The target is nicotinamide-nucleotide adenylyltransferase from Methanococcus maripaludis.

Target sequence: MRAFLIGRWQPFHKGHLEIIKKISKEVDEIIIGIGSCQKSHTLTDPFTAGERMMMITKTLENYDINYYAIPINDIDYNAVWVSCVESLTPPFTTIYTGNSLVRELFSEKNYNVKKPELYNRTDYSGTKIRKKMLDGSNWEHLVPEEVVKVIEEIDGINRIRRLSEKDYDEE

Starting nanobody, numbered sequentially along the chain: QLQLVESGGGLVQAGGSMRLSCAASRNIGTALVGWHRQAPGKQRELVAKILLTRTGYADSVKGRFTISRDNTKNTVYLQMNSLKVEDTAVYYCAAQEKPHESWYWGQGTQVTVSS

Co-folded model of the target and the binder:
Amino acid sequence: MRAFLIGRWQPFHKGHLEIIKKISKEVDEIIIGIGSCQKSHTLTDPFTAGERMMMITKTLENYDINYYAIPINDIDYNAVWVSCVESLTPPFTTIYTGNSLVRELFSEKNYNVKKPELYNRTDYSGTKIRKKMLDGSNWEHLVPEEVVKVIEEIDGINRIRRLSEKDYDEE
Amino acid sequence: QLQLVESGGGLVQAGGSMRLSCAASRNIGTALVGWHRQAPGKQRELVAKILLTRTGYADSVKGRFTISRDNTKNTVYLQMNSLKVEDTAVYYCAAQEKPHESWYWGQGTQVTVSS
């Protein structure tokens, strides 16, 4: 049995890892969709799809989990987005997602749509982690060790801080 | 940022009708649009939704409420018929334009149904 799990992974964090570990006990393979793969270098989407793939794959090397990591782009035509996903992925019948629009689109195509079990820690949020990266607060304990290493390799903290600077400073 | 502005709320007698409007700042014809309501002391609940040509309703309003859209005006409507006192709530318009986006919310409009 193969399940599809899609998110932005901006960045991949410990809450995401726990969801993947739980799903891996229920299925043989996981398709990890890297959503909005065309977005990077903004405050809300600072990391490229390839960088996010590095975060996921280097972390999952430490686990006995069979998976595919597949970039999935947005399109401006929601009626065919599921077909676009299908063209990029191995076959699956089950999807885990909490996003309402994604749930609606897959439900109309008769997929088995499940919500991932959420951890009750409020700290595991991409938005909160990115804010901590920007303002200098401690964020490293919220992500897997391999994600810290990836962010250091790409100079990701300085990228985020430069992105927050007003355009006037860059004139 | 997408802006949503609800209008059409107010006071109505039980058994009456009312139409709510949700005006969007841009074309939302491909978005998932929903009407939610929150009665005093209760959690916000989805009442009606529209995605492309498909609609859906909560059981408590099925047959009485109709959601529709006019893409030429970037507006989504909620026609509420056979109103009951329990329909009293603040009604919010919400939209999701693309996969993985958060909901955009309007400010809400009060609907009060008197007996």
């Amino acid at each position: 049995m193969r399940a599809f799990l899609i998110g932005r992974w901006q960045p991949f964090h410990k809450g995401h890892l726990e969801i993947i570990k739980k799903i891996s006990k229920e299925v043989d393979e996981i398709i990890i969709g890297i959503g909005s793969c065309q977005k990077s270098h903004t405050l809300t989407d600072p990391f490229t799809a390839g960088e996010r793939m590095m975060m996921i794959t280097k972390t999952l090397e430490n686990y006995d989990i069979n998976y595919y990591a597949i970039p999935i782009n947005d399109i401006d035509y929601n009626a065919v987005w599921v077909s676009c996903v299908e063209s990029l992925t191995p076959p699956f019948t089950t999807i885990y997602t909490g996003n309402s629009l994604v749930r609606e689109l897959f439900s109309e195509k008769n997929y088995n749509v499940k919500k991932p079990e959420l951890y009750n820690r409020t700290d595991y949020s991409g938005t909160k982690i990115r804010k901590k990266m920007l303002d200098g607060s401690n964020w490293e304990h919220l992500v897997p060790e391999e994600v810290v290493k990836v962010i250091e390799e790409i100079d990701g903290i300085n990228r985020i801080r430069r992105l927050s600077e007003k355009d006037y400073d860059e004139e | 940022q997408l802006q949503l502005v609800e209008s059409g709320g107010g006071l109505v007698q039980a058994g009456g009708s009312m139409r709510l409007s949700c005006a969007a700042s841009r074309n939302i014809g491909t978005a998932l649009v929903g009407w939610h309501r929150q009665a005093p002391g209760k959690q916000r609940e989805l009442v009606a939704k529209i995605l492309l040509t498909r609609t859906g309703y909560a059981d408590s309003v099925k047959g009485r409420f109709t959601i529709s859209r006019d893409n030429t005006k970037n507006t989504v409507y909620l026609q509420m018929n056979s109103l009951k006192v329990e329909d009293t709530a603040v009604y919010y318009c919400a939209a999701q334009e693309k996969p993985h986006e958060s909901w955009y919310w309007g400010q809400g409009t009060q609907v009060t149904v008197s007996s």

All structures and binding changes here are computed predictions, not laboratory measurements.

The first mutant, K98->R in the binder's CDR3, is predicted to bind about as well as the starting design. Lysine forms a salt bridge with target D76, and arginine keeps it while also resting against target D74. Its positive charge lies near target K39, however, and that repulsion may cancel the added packing. The starting design remains the current lead.

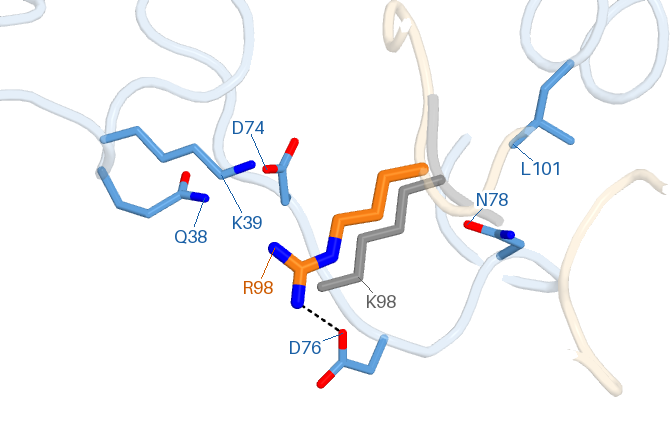
K98->R near target K39, D74 and D76, with the old side chain in gray, the new one in orange and target residues in blue. Each close-up shows one of several predicted models, with close polar atoms joined by dashes; some don't hold up in repeat predictions, and the text doesn't count them.

Swapping the next binder residue, P99->S, is predicted to weaken binding sharply. Proline sits against the aromatic ring of target W81, whereas the serine mutant cannot be placed on the target with confidence. A small polar side chain probably gives up both that nonpolar contact and the backbone restraint of the proline ring. P99 stays.

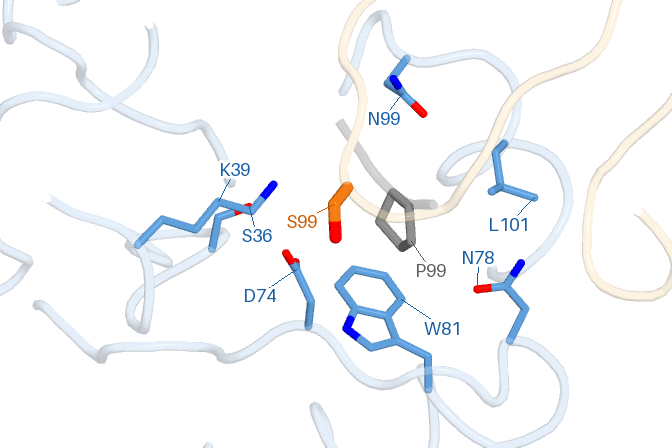
P99->S, with the mutant laid onto the earlier design's pose, near target W81, N99 and L101.

In CDR1, T30->N is predicted to strengthen binding. Threonine offers only a hydrogen bond from its backbone to target N78. Asparagine keeps that bond, adds hydrogen bonds to the backbone of target D76 and N78, and packs against Y77 and N78. Its amide reaches farther than threonine's hydroxyl and seems well suited to the exposed backbone of this target loop. This mutant becomes the current lead.

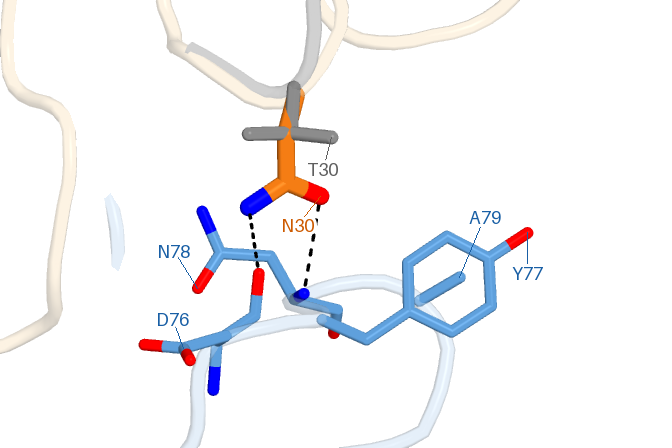
T30->N beside target D76, Y77 and N78.

The CDR3 swap P99->Y is predicted to destabilize the complex. Tyrosine still meets target W81, reaches I6, G35 and V102, and hydrogen bonds to D74, N99 and the backbone of S36. Elsewhere, though, binder N30 loses target Y77, binder H100 loses target G35, and binder E101 loses its backbone bond to target N99. The large ring appears to gain its contacts at the expense of other residues, and it is not kept.

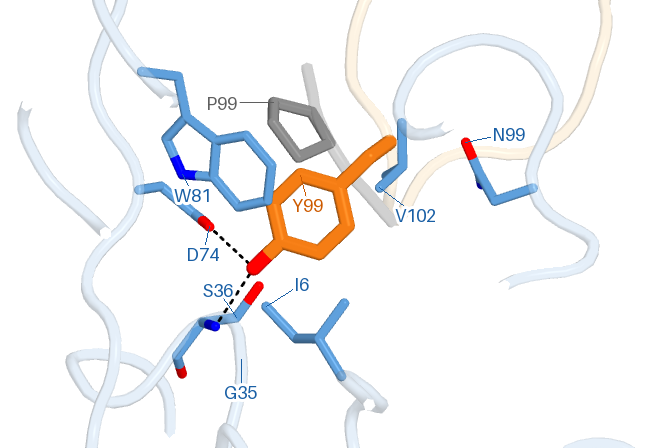
P99->Y among target I6, G35, S36, D74, W81 and V102.

With L52->F in CDR2, the nanobody is predicted to bind better. In the current lead, leucine touches target A79, while phenylalanine covers both N78 and A79. The broader, flatter side chain probably fits more fully against the loop that binder N30 already holds. F52 joins N30 in the current lead.

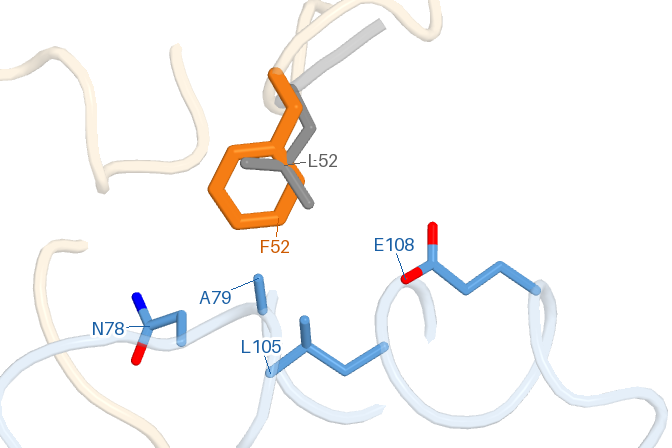
L52->F near target N78, A79 and L105.

The P99->L mutant is predicted to bind far worse. Leucine gives up proline's contact with target W81 and only grazes N99 and V102, while binder E101 loses its backbone bond to target N99. Being nonpolar is apparently not enough at this position, so proline is retained.

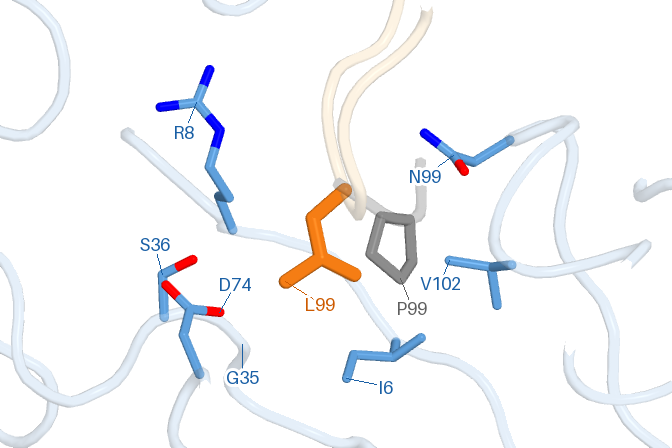
P99->L, with the old binder laid onto the new pose, near target N99 and V102.

Reversing the CDR1 swap, N30->T, is predicted to weaken binding. The side-chain hydrogen bonds to the backbone of target D76 and N78 disappear, along with the packing against Y77 and N78. Only the bond from the binder's backbone remains. This supports the value of the amide with F52 present too, and the current lead keeps N30.

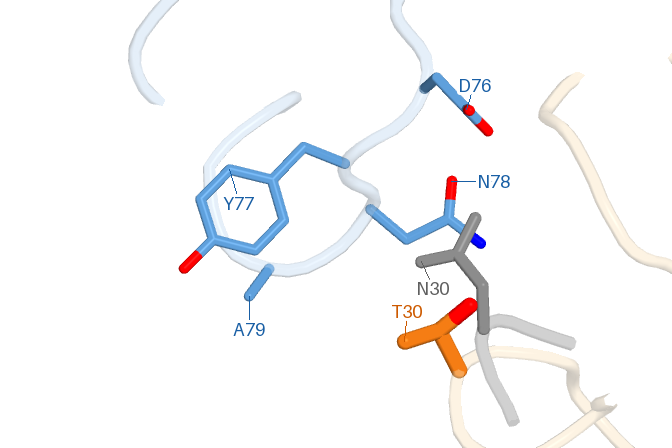
N30->T beside target D76, Y77 and N78.

K98->Q leaves predicted binding essentially unchanged. In the current lead, this CDR3 lysine only brushes target D74, N78 and L101. Glutamine makes a hydrogen bond to target D76, but binder L32 and K49 stop packing against target E104. A positive charge seems dispensable here, though the swap is not carried forward.

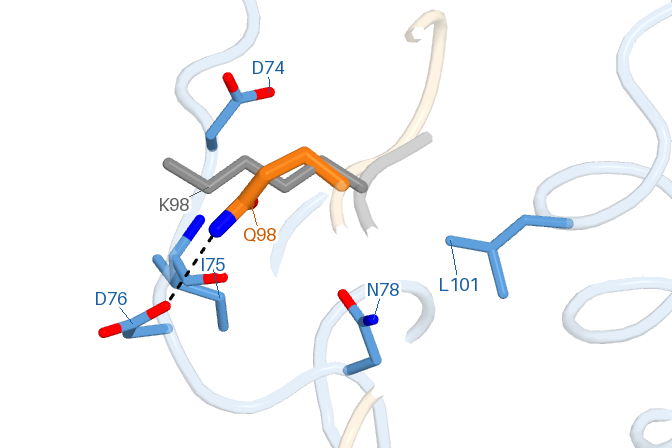
K98->Q near target D74, D76 and N78.

Shortening a CDR3 acid with E101->D has little predicted effect on the complex. Both residues bond to target N99 through their own backbone, which probably explains why side-chain length matters so little. The binder keeps E101.

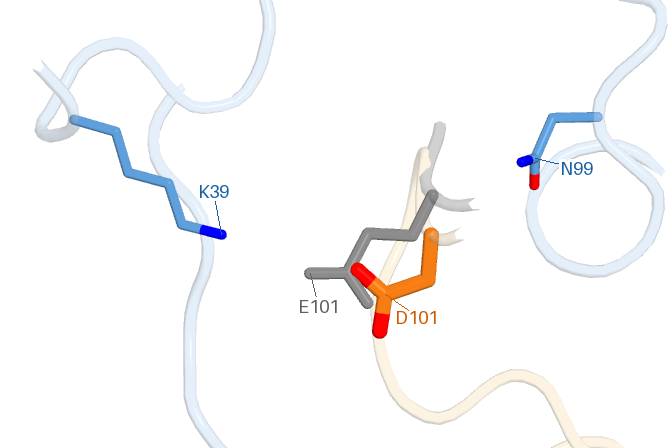
E101->D near target K39 and N99.

The CDR1 swap L32->V is predicted to destabilize the complex severely. Leucine lies against S100, L101 and E104 on a target helix, and with valine no reliable binding arrangement emerges. Valine is also nonpolar, but it is shorter and branches closer to the backbone, so it may fail to reach the helix. L32 stays.

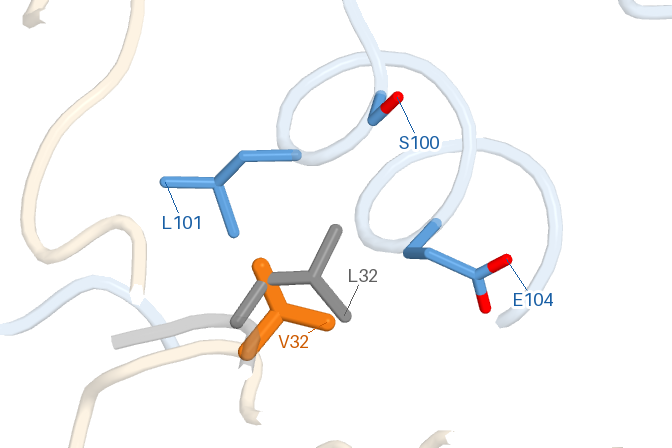
L32->V with target S100, L101 and E104.

In CDR2, R54->N is predicted to neither strengthen nor weaken binding appreciably. Arginine leans on target E108 in the current lead, and asparagine hydrogen bonds to the same residue. One contact seems to substitute for the other, and the current lead is unchanged.

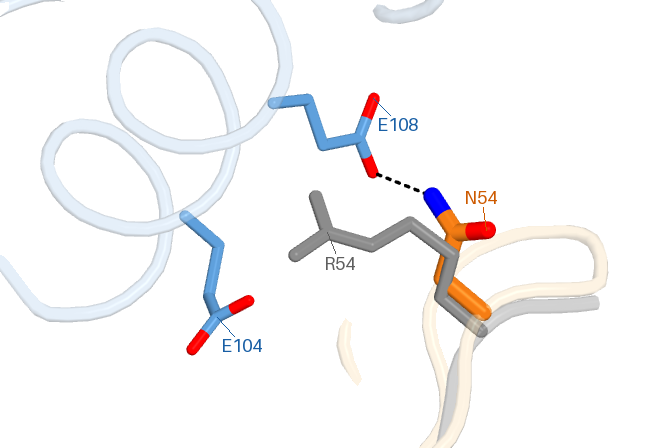
R54->N near target E104 and E108.

The CDR3 mutant E97->L is predicted to bind much like the current lead. The backbone hydrogen bond to target N78 survives, and neither side chain contacts the target. That is probably why such a large change in chemistry is tolerated. E97 remains in the binder.

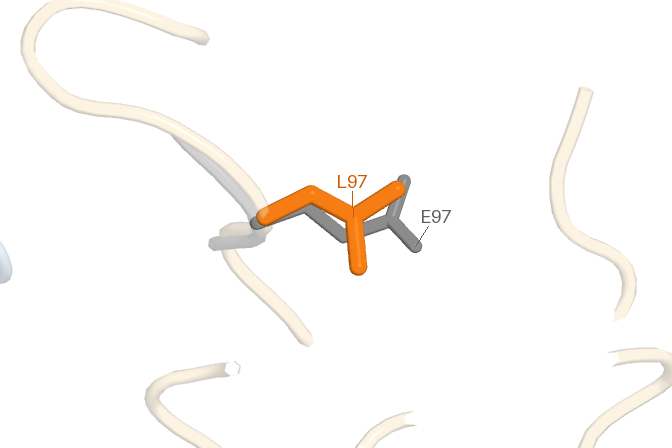
E97->L, with no target residue close enough to be drawn.

H100->V, also in CDR3, is predicted to stabilize the complex. Histidine contacts target I6, R8, G35 and S36, and valine keeps all but S36. Meanwhile binder F52 reaches target L105, and binder K98 packs against target D74 and bonds to the backbone of I75, although binder K49 loses its packing against target E104. A compact nonpolar side chain may suit the target's strand residues I6 and G35 and let the surrounding interface settle. V100 enters the current lead alongside N30 and F52.

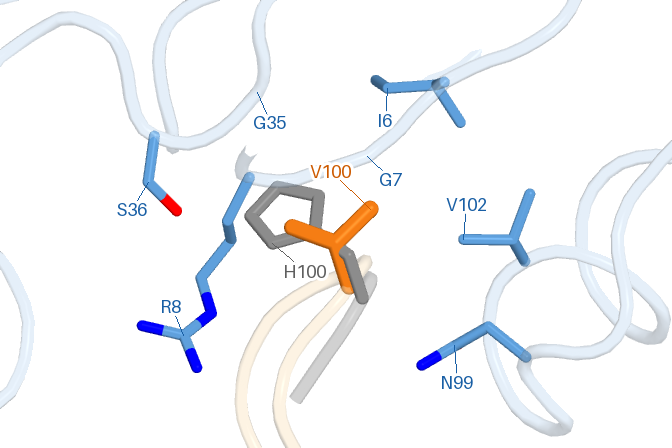
H100->V among target I6, R8, G35 and S36.

With P99->K, binding is predicted to weaken greatly. Proline now touches target W81 and L101. Lysine keeps both, reaches target V102 and L105, and hydrogen bonds to N78, N99 and the backbone of I75. Its neighbors lose out, as binder K98 lets go of target D74 and I75, and binder V100 of target I6. Placing a charge among nonpolar residues may be costly, but the losses with serine, tyrosine and leucine suggest a shared cause: CDR3 probably needs the shape that proline imposes. The swap is dropped.

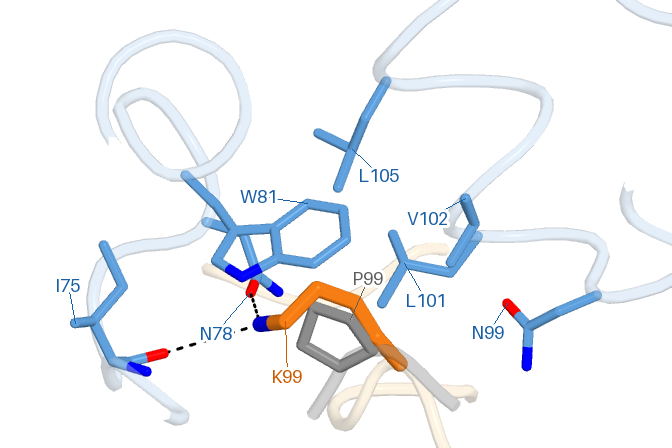
P99->K among target I75, N78, W81, L101, V102 and L105.

The L32->P mutant is predicted to bind much worse. Leucine's fit against target S100, L101 and E104 gives way to a complex too uncertain to interpret. Like valine, proline lacks leucine's reach, and it may also distort the CDR1 backbone. Leucine is retained.

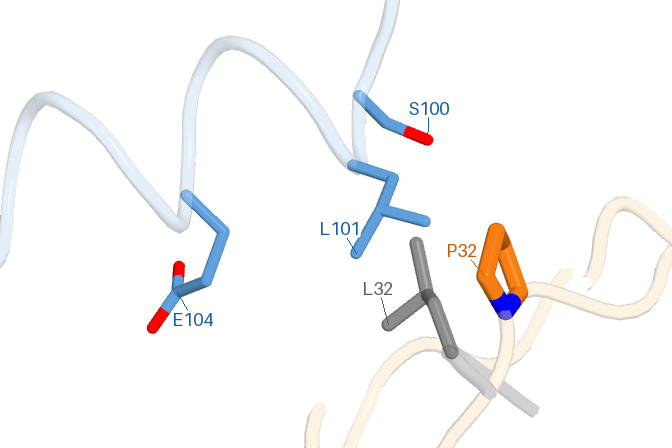
L32->P with target S100, L101 and E104.

R54->K makes little difference to predicted binding. In the current lead, arginine forms salt bridges with target E104 and E108. Lysine keeps only the bridge to E108, and binder F52 slips off target L105. These losses do not explain the level outcome, though the asparagine mutant also suggests a tolerant position. R54 stays.

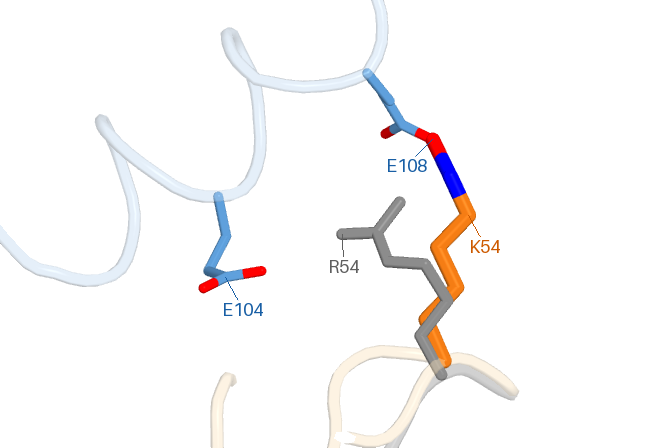
R54->K near target E104 and E108.

The CDR2 swap K49->Y is predicted to leave the complex about as stable as before. Tyrosine replaces lysine's salt bridge to target E104 with a hydrogen bond and packing against that residue. This may offset the loss of binder F52's contact with target L105 and binder R54's salt bridge to target E108. The current lead keeps K49.

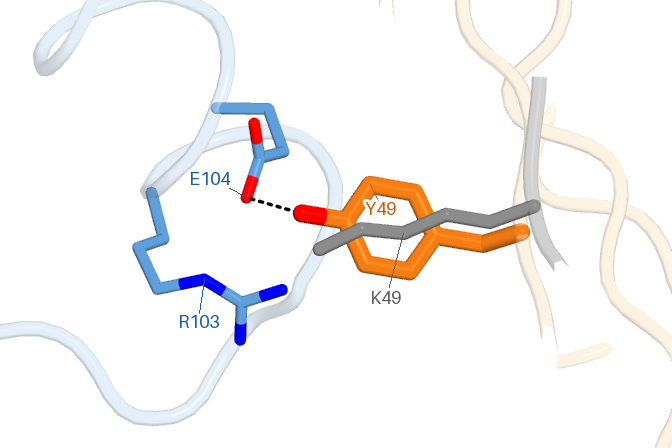
K49->Y near target R103 and E104.

The best design overall carries T30->N, L52->F and H100->V. It is predicted to bind far better than the start, with moderate confidence in the modelled interface.

Final sequence: QLQLVESGGGLVQAGGSMRLSCAASRNIGNALVGWHRQAPGKQRELVAKILFTRTGYADSVKGRFTISRDNTKNTVYLQMNSLKVEDTAVYYCAAQEKPVESWYWGQGTQVTVSS

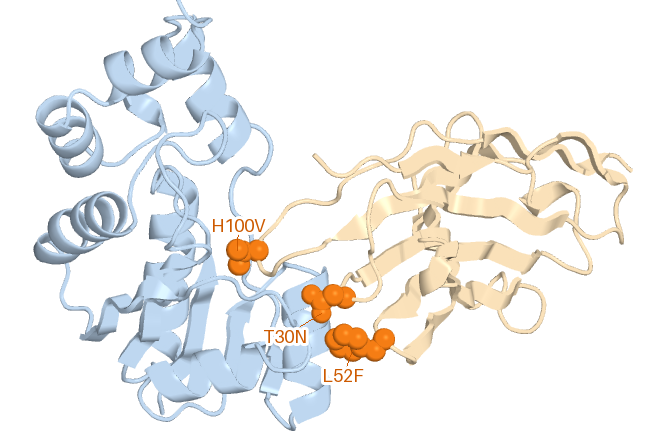
The whole final complex, with the target in pale blue, the binder in pale orange and the side chains from T30->N, L52->F and H100->V as orange spheres.

Against this target, the predictions favor a binder built around L32 and P99. Leucine at 32 supplies the nonpolar reach to meet the target helix at S100, L101 and E104, while proline at 99 sits against target W81 and L101 and probably holds CDR3 in shape. The target loop from D76 to A79 is best served by an amide at binder position 30, which bonds to its backbone, and an aromatic ring at position 52. At binder position 100, compact, nonpolar valine is favored over histidine against target I6, R8 and G35.

The predictions allow more freedom at binder positions 49, 54 and 98, where other side chains able to pair with the target's acidic residues do about equally well, and at 97 and 101, whose backbone bonds survive the swaps tried. They argue against shortening binder L32, putting threonine at 30 or replacing P99, even with a residue that makes more contacts of its own.